A tyrosine sits on a beta strand of our target, an OmpR family DNA-binding response regulator from Planctomycetota. It offers a binder both an aromatic ring to lean on and a backbone to pair with.

Target sequence: MSDQDEPLRLKDKKILVVDDDPEIRAAIDHALQAEGALTQVCGDGNSAVRICEGDPPDLVVLDMMLPKRSGFLVLEKVKKFESAPRVIMVTANEGKRHQQYAENLEVDGYLLKPVRLERLITLAEDLLGGD

Starting nanobody: EVQLVESGGRLVRTGGSLRLSCAASGFLGLVLAVGWFRQAPGKEREVVAAIQTRKGKTWHADFVKGRFTISRDNAKNTVYLQMNSLKPEDTAVYYCAAANTVSPTKERNYLYWGQGTQVTVSS

Structure prediction before any mutation:
């Protein structure tokens, strides 16, 4: 009655992981799947927008620094969709540029790099756990 | 770093009112919620009320609904707890805390804490 009966913290939650580093992307993906999430992954902001429009996830784990389209622009776009997801932004630092944009963001949570996987899972669980 | 300073705690009579203030300073860009917690002697710390910093959505614990109101003044980076109809059971140290999530009720998501301000409600 132990491993098979333990509740999965993210069971059946649809989560998109967006990070252009394939090793980081895979580590996050694996950790989320281990908690029962139904994941998709991509490496750029344009793909992230297409996925959110066509197959809306419950949550996006979104790297701020993406090639071609920044995480801020992805956030703005996906939050306008009718089925807008929750968004956790992953950022490298608290720099002045980040502070200048913070007031207009509809972000649901922040994580600092390096990403602590247990902290990510906990934040996702709390955001998706119902209100 | 984020710094939080509470003020306004004092002795009041049962049925009285009090307003607590929480002044926030430092790098506030990652702060998505501010909450009030309280801890009575010998008891675990518990969430009292919270407010989202961007949309202003509020949450209040059932044991204070109708009596306490959380609010904010963005011009001063200050969050308030208006406490009405005070009871002796409200006696506690009240803490202000800041979180990096819009989900306001889990203490584990509050990363920055003030020093606390004592509220004492006498018969």

All structures and binding effects here are computed, and only experiments could confirm them. Numbering runs sequentially along each chain, with no antibody scheme. Each round makes one substitution in the best nanobody so far, called the reference.

## Round 1: R108S

The binder's Arg108, in CDR3, forms salt bridges with target Glu125 and Asp126, touches Thr122 and lies near the like-charged Arg9. Does R108S improve, impair or maintain binding?

It likely impairs it severely. The variant has no reliable bound pose, suggesting that the salt bridges outweigh any repulsion from Arg9.

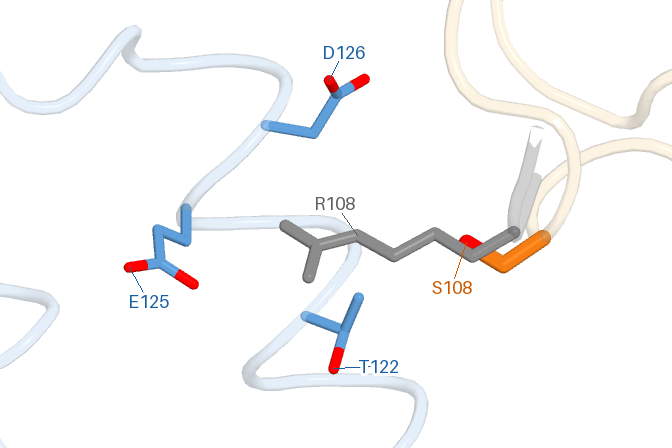
R108S beside target Thr122, Glu125 and Asp126, with the old side chain gray, the new one orange and target residues blue. These views use one predicted model apiece and draw its polar contacts as dashes; the text goes by what most predictions agree on, which may be fewer bonds.

## Round 2: R54H

In CDR2, Arg54 hydrogen-bonds to the target backbone at Ala102 and Leu105. Does the R54H variant gain or lose affinity?

Neither: predicted affinity is about unchanged. Histidine nestles against target Ala102 and Glu103 and bonds to their backbone, apparently an even trade. Arginine stays.

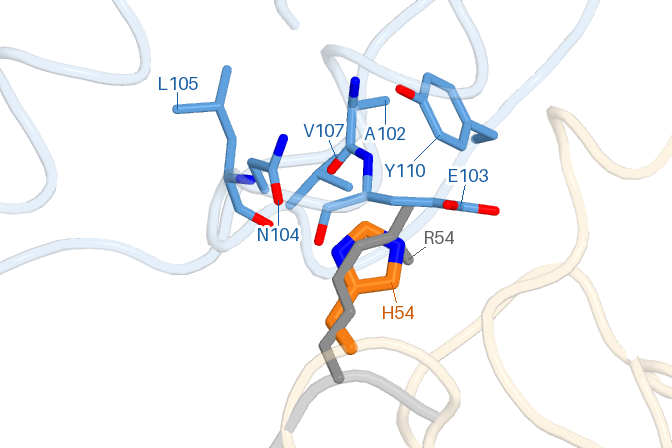
R54H with target Ala102, Glu103 and Leu105.

## Round 3: L32W

Leu32 of CDR1 rests on the target stretch from Val107 to Tyr110. Is L32W a good idea or a bad one for binding?

A bad one, as predicted binding drops sharply. No convincing complex emerges, perhaps because tryptophan is too bulky to sit so close to the strand.

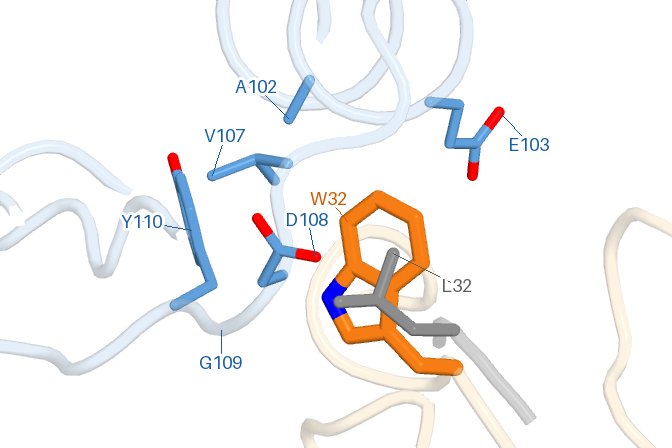
L32W with target Val107, Asp108, Gly109 and Tyr110.

## Round 4: N100L

Asn100 of CDR3 pairs backbone to backbone with target Tyr110, and its side chain bonds to that backbone too. What affinity change should we expect from N100L?

A large predicted increase, making this the new reference. Leucine keeps the backbone pairing and packs against target Tyr110 and Leu112. Covering these nonpolar side chains probably more than repays two lost hydrogen bonds: the asparagine's own, and one from binder Ser103 to the backbone of target Asp126.

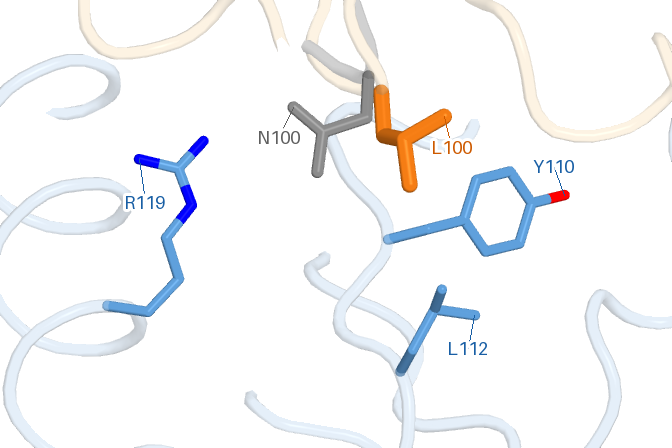
N100L with target Tyr110, Leu112 and Arg119.

## Round 5: S103A

Ser103 of CDR3 now only grazes target Asp126, Leu127 and Asp131. Will S103A strengthen, weaken or preserve binding?

It likely preserves it. Alanine still brushes Asp126 and Leu127, so the hydroxyl seems to contribute little here. The reference keeps serine.

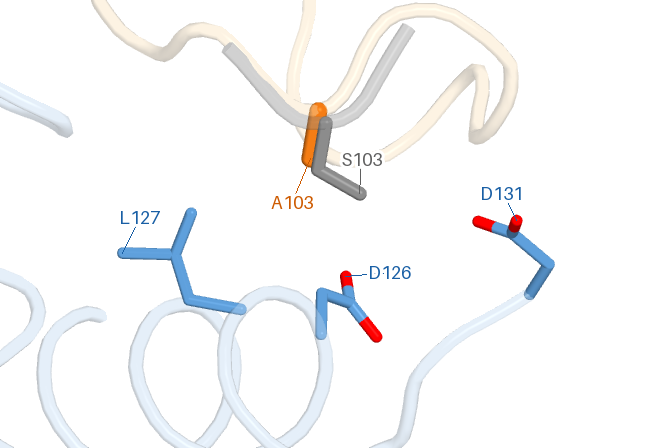
S103A with target Asp126, Leu127 and Asp131.

## Round 6: V102A

Val102 of CDR3 lies against target Asp108, and their backbones share a hydrogen bond. Does V102A gain affinity or lose it?

It loses predicted affinity. Both contacts survive, although binder Arg108 loses a backbone hydrogen bond to target Arg119. The smaller alanine may also cover less surface. Valine stays.

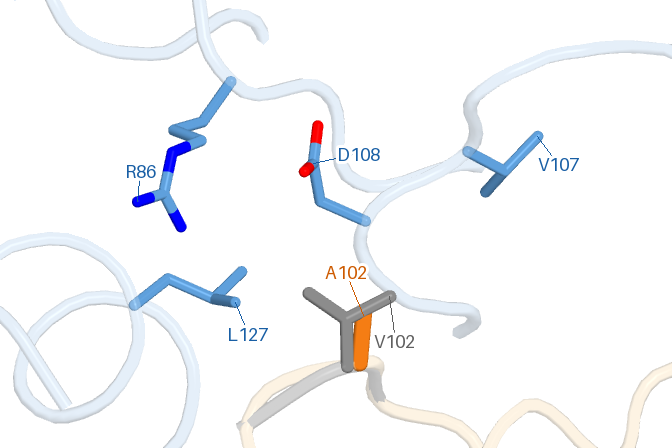
V102A with target Arg86, Val107, Asp108 and Leu127.

## Round 7: Y112R

The binder's Tyr112, in CDR3, makes only glancing contact with target Glu94 and Leu112. Is Y112R good or bad for binding?

Bad: modelled binding falls steeply, and no dependable pose remains. Such light contacts do not explain the loss, though the ring might support the loop's shape.

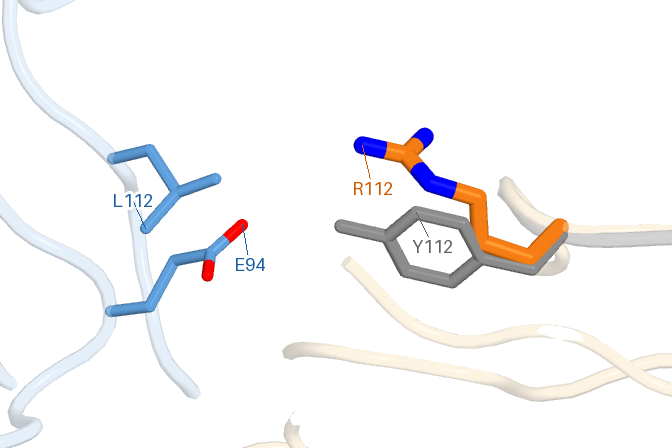
Y112R, overlaid on the earlier design's pose, with target Glu94 and Leu112.

## Round 8: L30R

Leu30 of CDR1 leans on target Glu94 and Tyr110. How is L30R expected to change affinity?

The prediction is a large decrease, with no trustworthy placement on the target. Even with a glutamate nearby, a charged group probably fits poorly into the nonpolar packing around Tyr110.

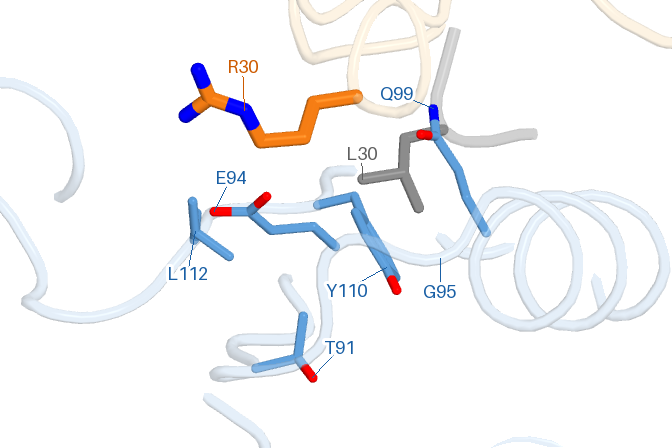
L30R with target Glu94, Tyr110 and Leu112.

## Round 9: T105R

Thr105 of CDR3 just reaches Asp131, the target's last residue. Does T105R help binding, hurt it or leave it alone?

It likely leaves it alone. Arginine lies against Asp131 without forming a salt bridge, which may be why the charge brings no benefit. Threonine stays.

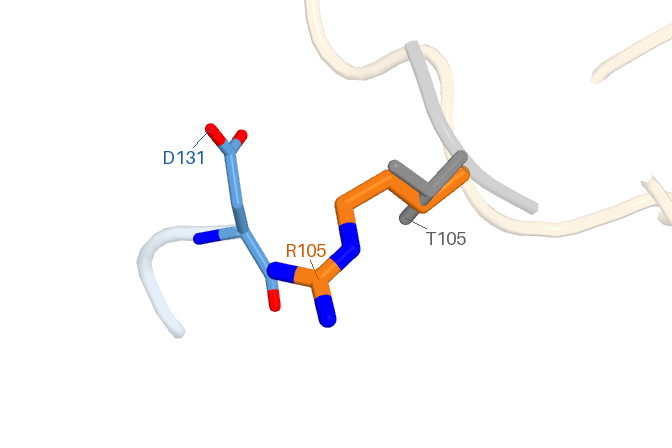
T105R with target Asp131.

## Round 10: L111D

Leu111 of CDR3 skims target Arg119. Does affinity rise or fall with L111D?

Neither, by prediction. Aspartate forms a salt bridge with Arg119, and binder Asn109 adds a backbone hydrogen bond to the same residue. The cost of pulling water off the charges may cancel the gain, and the substitution is not kept.

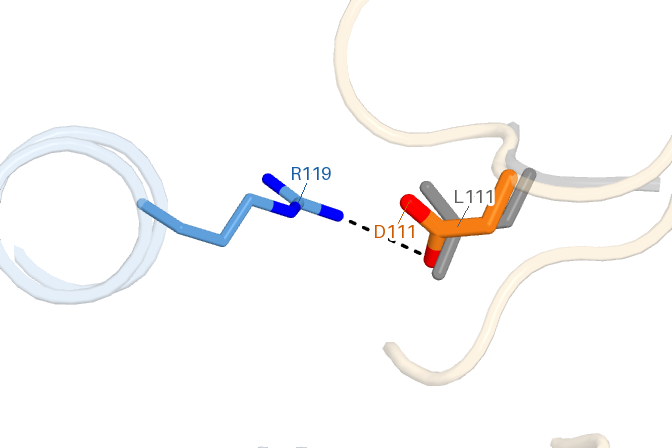
L111D with target Arg119.

## Round 11: P104M

Pro104 of CDR3 has only faint contact with target Asp131. Is P104M a good move or a bad one?

A good one: predicted affinity rises, and the variant becomes the reference. The Met104 backbone hydrogen-bonds to Asp131, and binder Lys106 gains a salt bridge with target Asp126, while binder Leu32 loses touch with target Asp108. Proline restricts the backbone and lacks an amide hydrogen, so removing it may matter more than adding methionine.

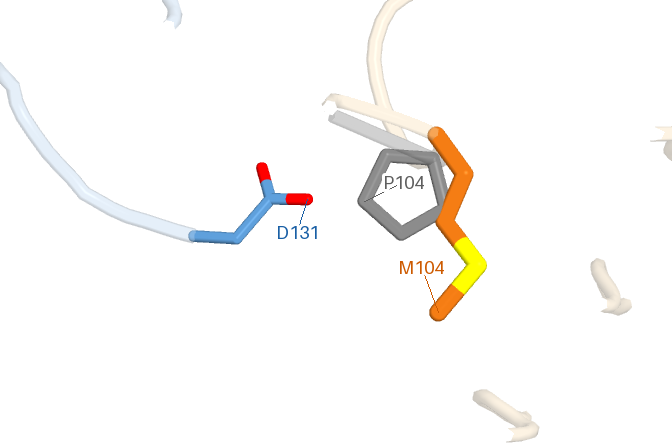
P104M with target Asp131.

## Round 12: L111D with Met104

In the new reference, binder Leu111 still hardly meets target Arg119. What change is expected from L111D now?

None to speak of in computed affinity. The salt bridge forms again, while binder Phe27 loses contact with target Lys96. This charge pair again seems to add little, so leucine stays.

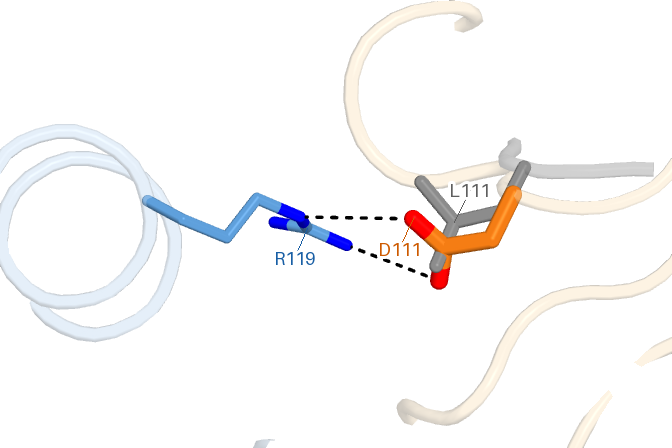
L111D beside target Arg119.

## Round 13: T105R with Met104

Binder Thr105 now hydrogen-bonds to target Asp131. Does T105R improve, impair or maintain binding in this setting?

It likely maintains it. Arginine finds no lasting partner, and binder Phe27 slips off target Lys96. The threonine's bond, made to a possibly mobile chain end, appears dispensable. The reference stands.

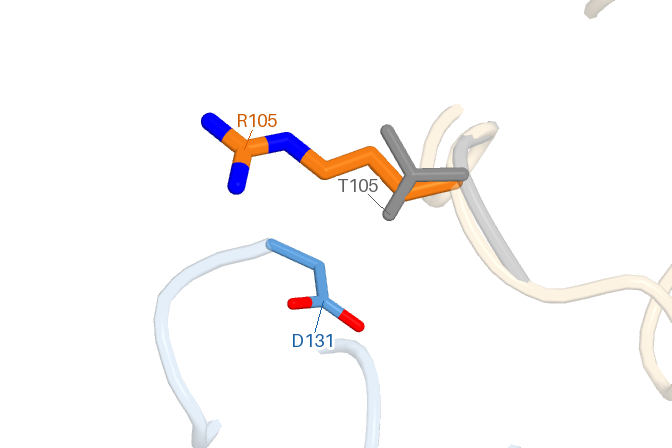
T105R beside target Asp131.

## Round 14: V102I

Binder Val102 still touches target Asp108 and pairs with its backbone. Does the V102I variant gain or lose affinity?

Neither; modelled affinity stays level, and valine remains. Isoleucine keeps both contacts and reaches target Leu127, but binder Phe27 and Ser103 lose their respective contacts with target Lys96 and Asp131. Taken with the alanine result, this suggests that valine already supplies enough bulk.

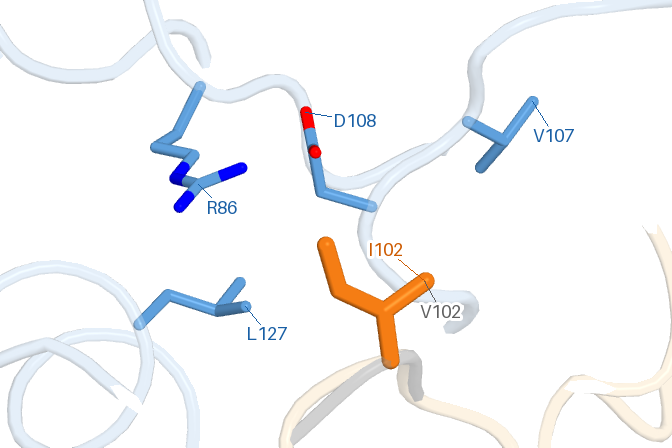
V102I with target Asp108 and Leu127.

## Round 15: L30F

In this reference, binder Leu30 rests against target Tyr110. Is L30F a good idea or a bad one?

Neither, really, as predicted binding holds steady. Phenylalanine spreads across target Met64, Thr91, Tyr110 and Leu112. It presumably does the same nonpolar job as leucine, though the contacts do not explain why the extra reach earns nothing. Leucine stays.

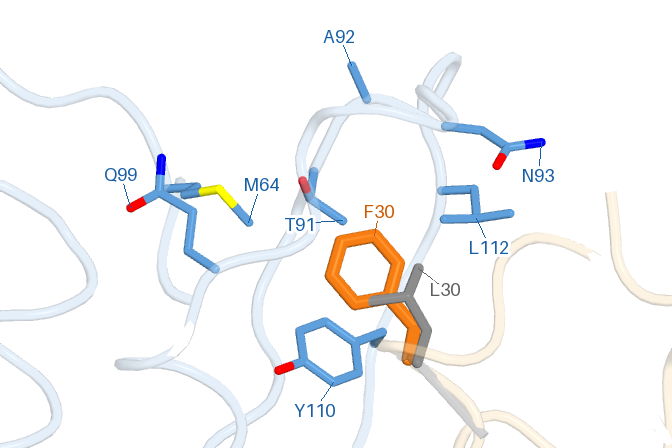
L30F with target Met64, Thr91, Tyr110 and Leu112.

## Round 16: L30I

L30I moves the branch point of that same binder side chain lying on target Tyr110. What is the expected affinity change?

Essentially none is predicted, so the reference is unchanged. Isoleucine touches target Tyr110 and Leu112, and binder Leu32 regains contact with target Asp108. Nonpolar character seems to count for more here than exact shape.

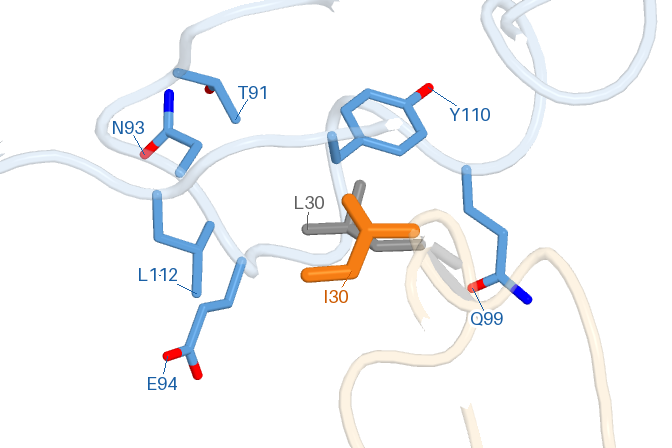
L30I with target Tyr110 and Leu112.

## What this target wants

The best design carries N100L and P104M. Its interface is modelled with confidence, and it is predicted to bind far better than the starting nanobody.

Final sequence: EVQLVESGGRLVRTGGSLRLSCAASGFLGLVLAVGWFRQAPGKEREVVAAIQTRKGKTWHADFVKGRFTISRDNAKNTVYLQMNSLKPEDTAVYYCAAALTVSMTKERNYLYWGQGTQVTVSS

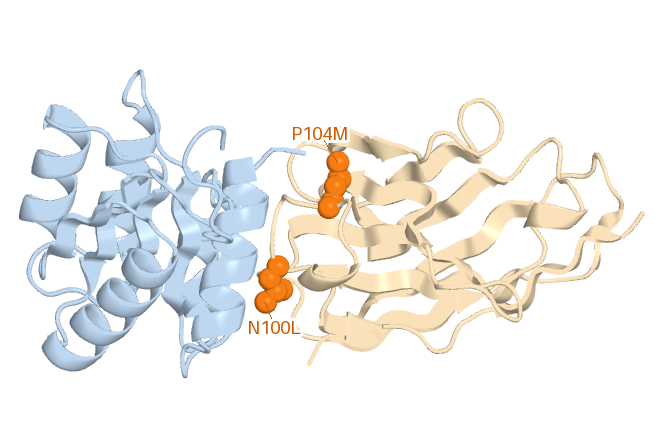
The final complex, with the target pale blue, the binder pale orange and side chains that differ from the start as orange spheres.

The predictions favor a CDR3 that pairs its backbone with target Asp108 and Tyr110, surrounded by nonpolar packing. On the binder, that means leucine at 100, valine or isoleucine at 102, leucine at 32, and leucine, isoleucine or phenylalanine at 30. They also favor binder Arg108 facing target Glu125 and Asp126, tyrosine at binder position 112, and methionine over proline at 104.

The binder changes they disfavor are arginine at 30 or 112, tryptophan at 32, alanine at 102 and serine at 108. The substitutions tried at 54, 103, 105 and 111 make little predicted difference, even when they add a salt bridge.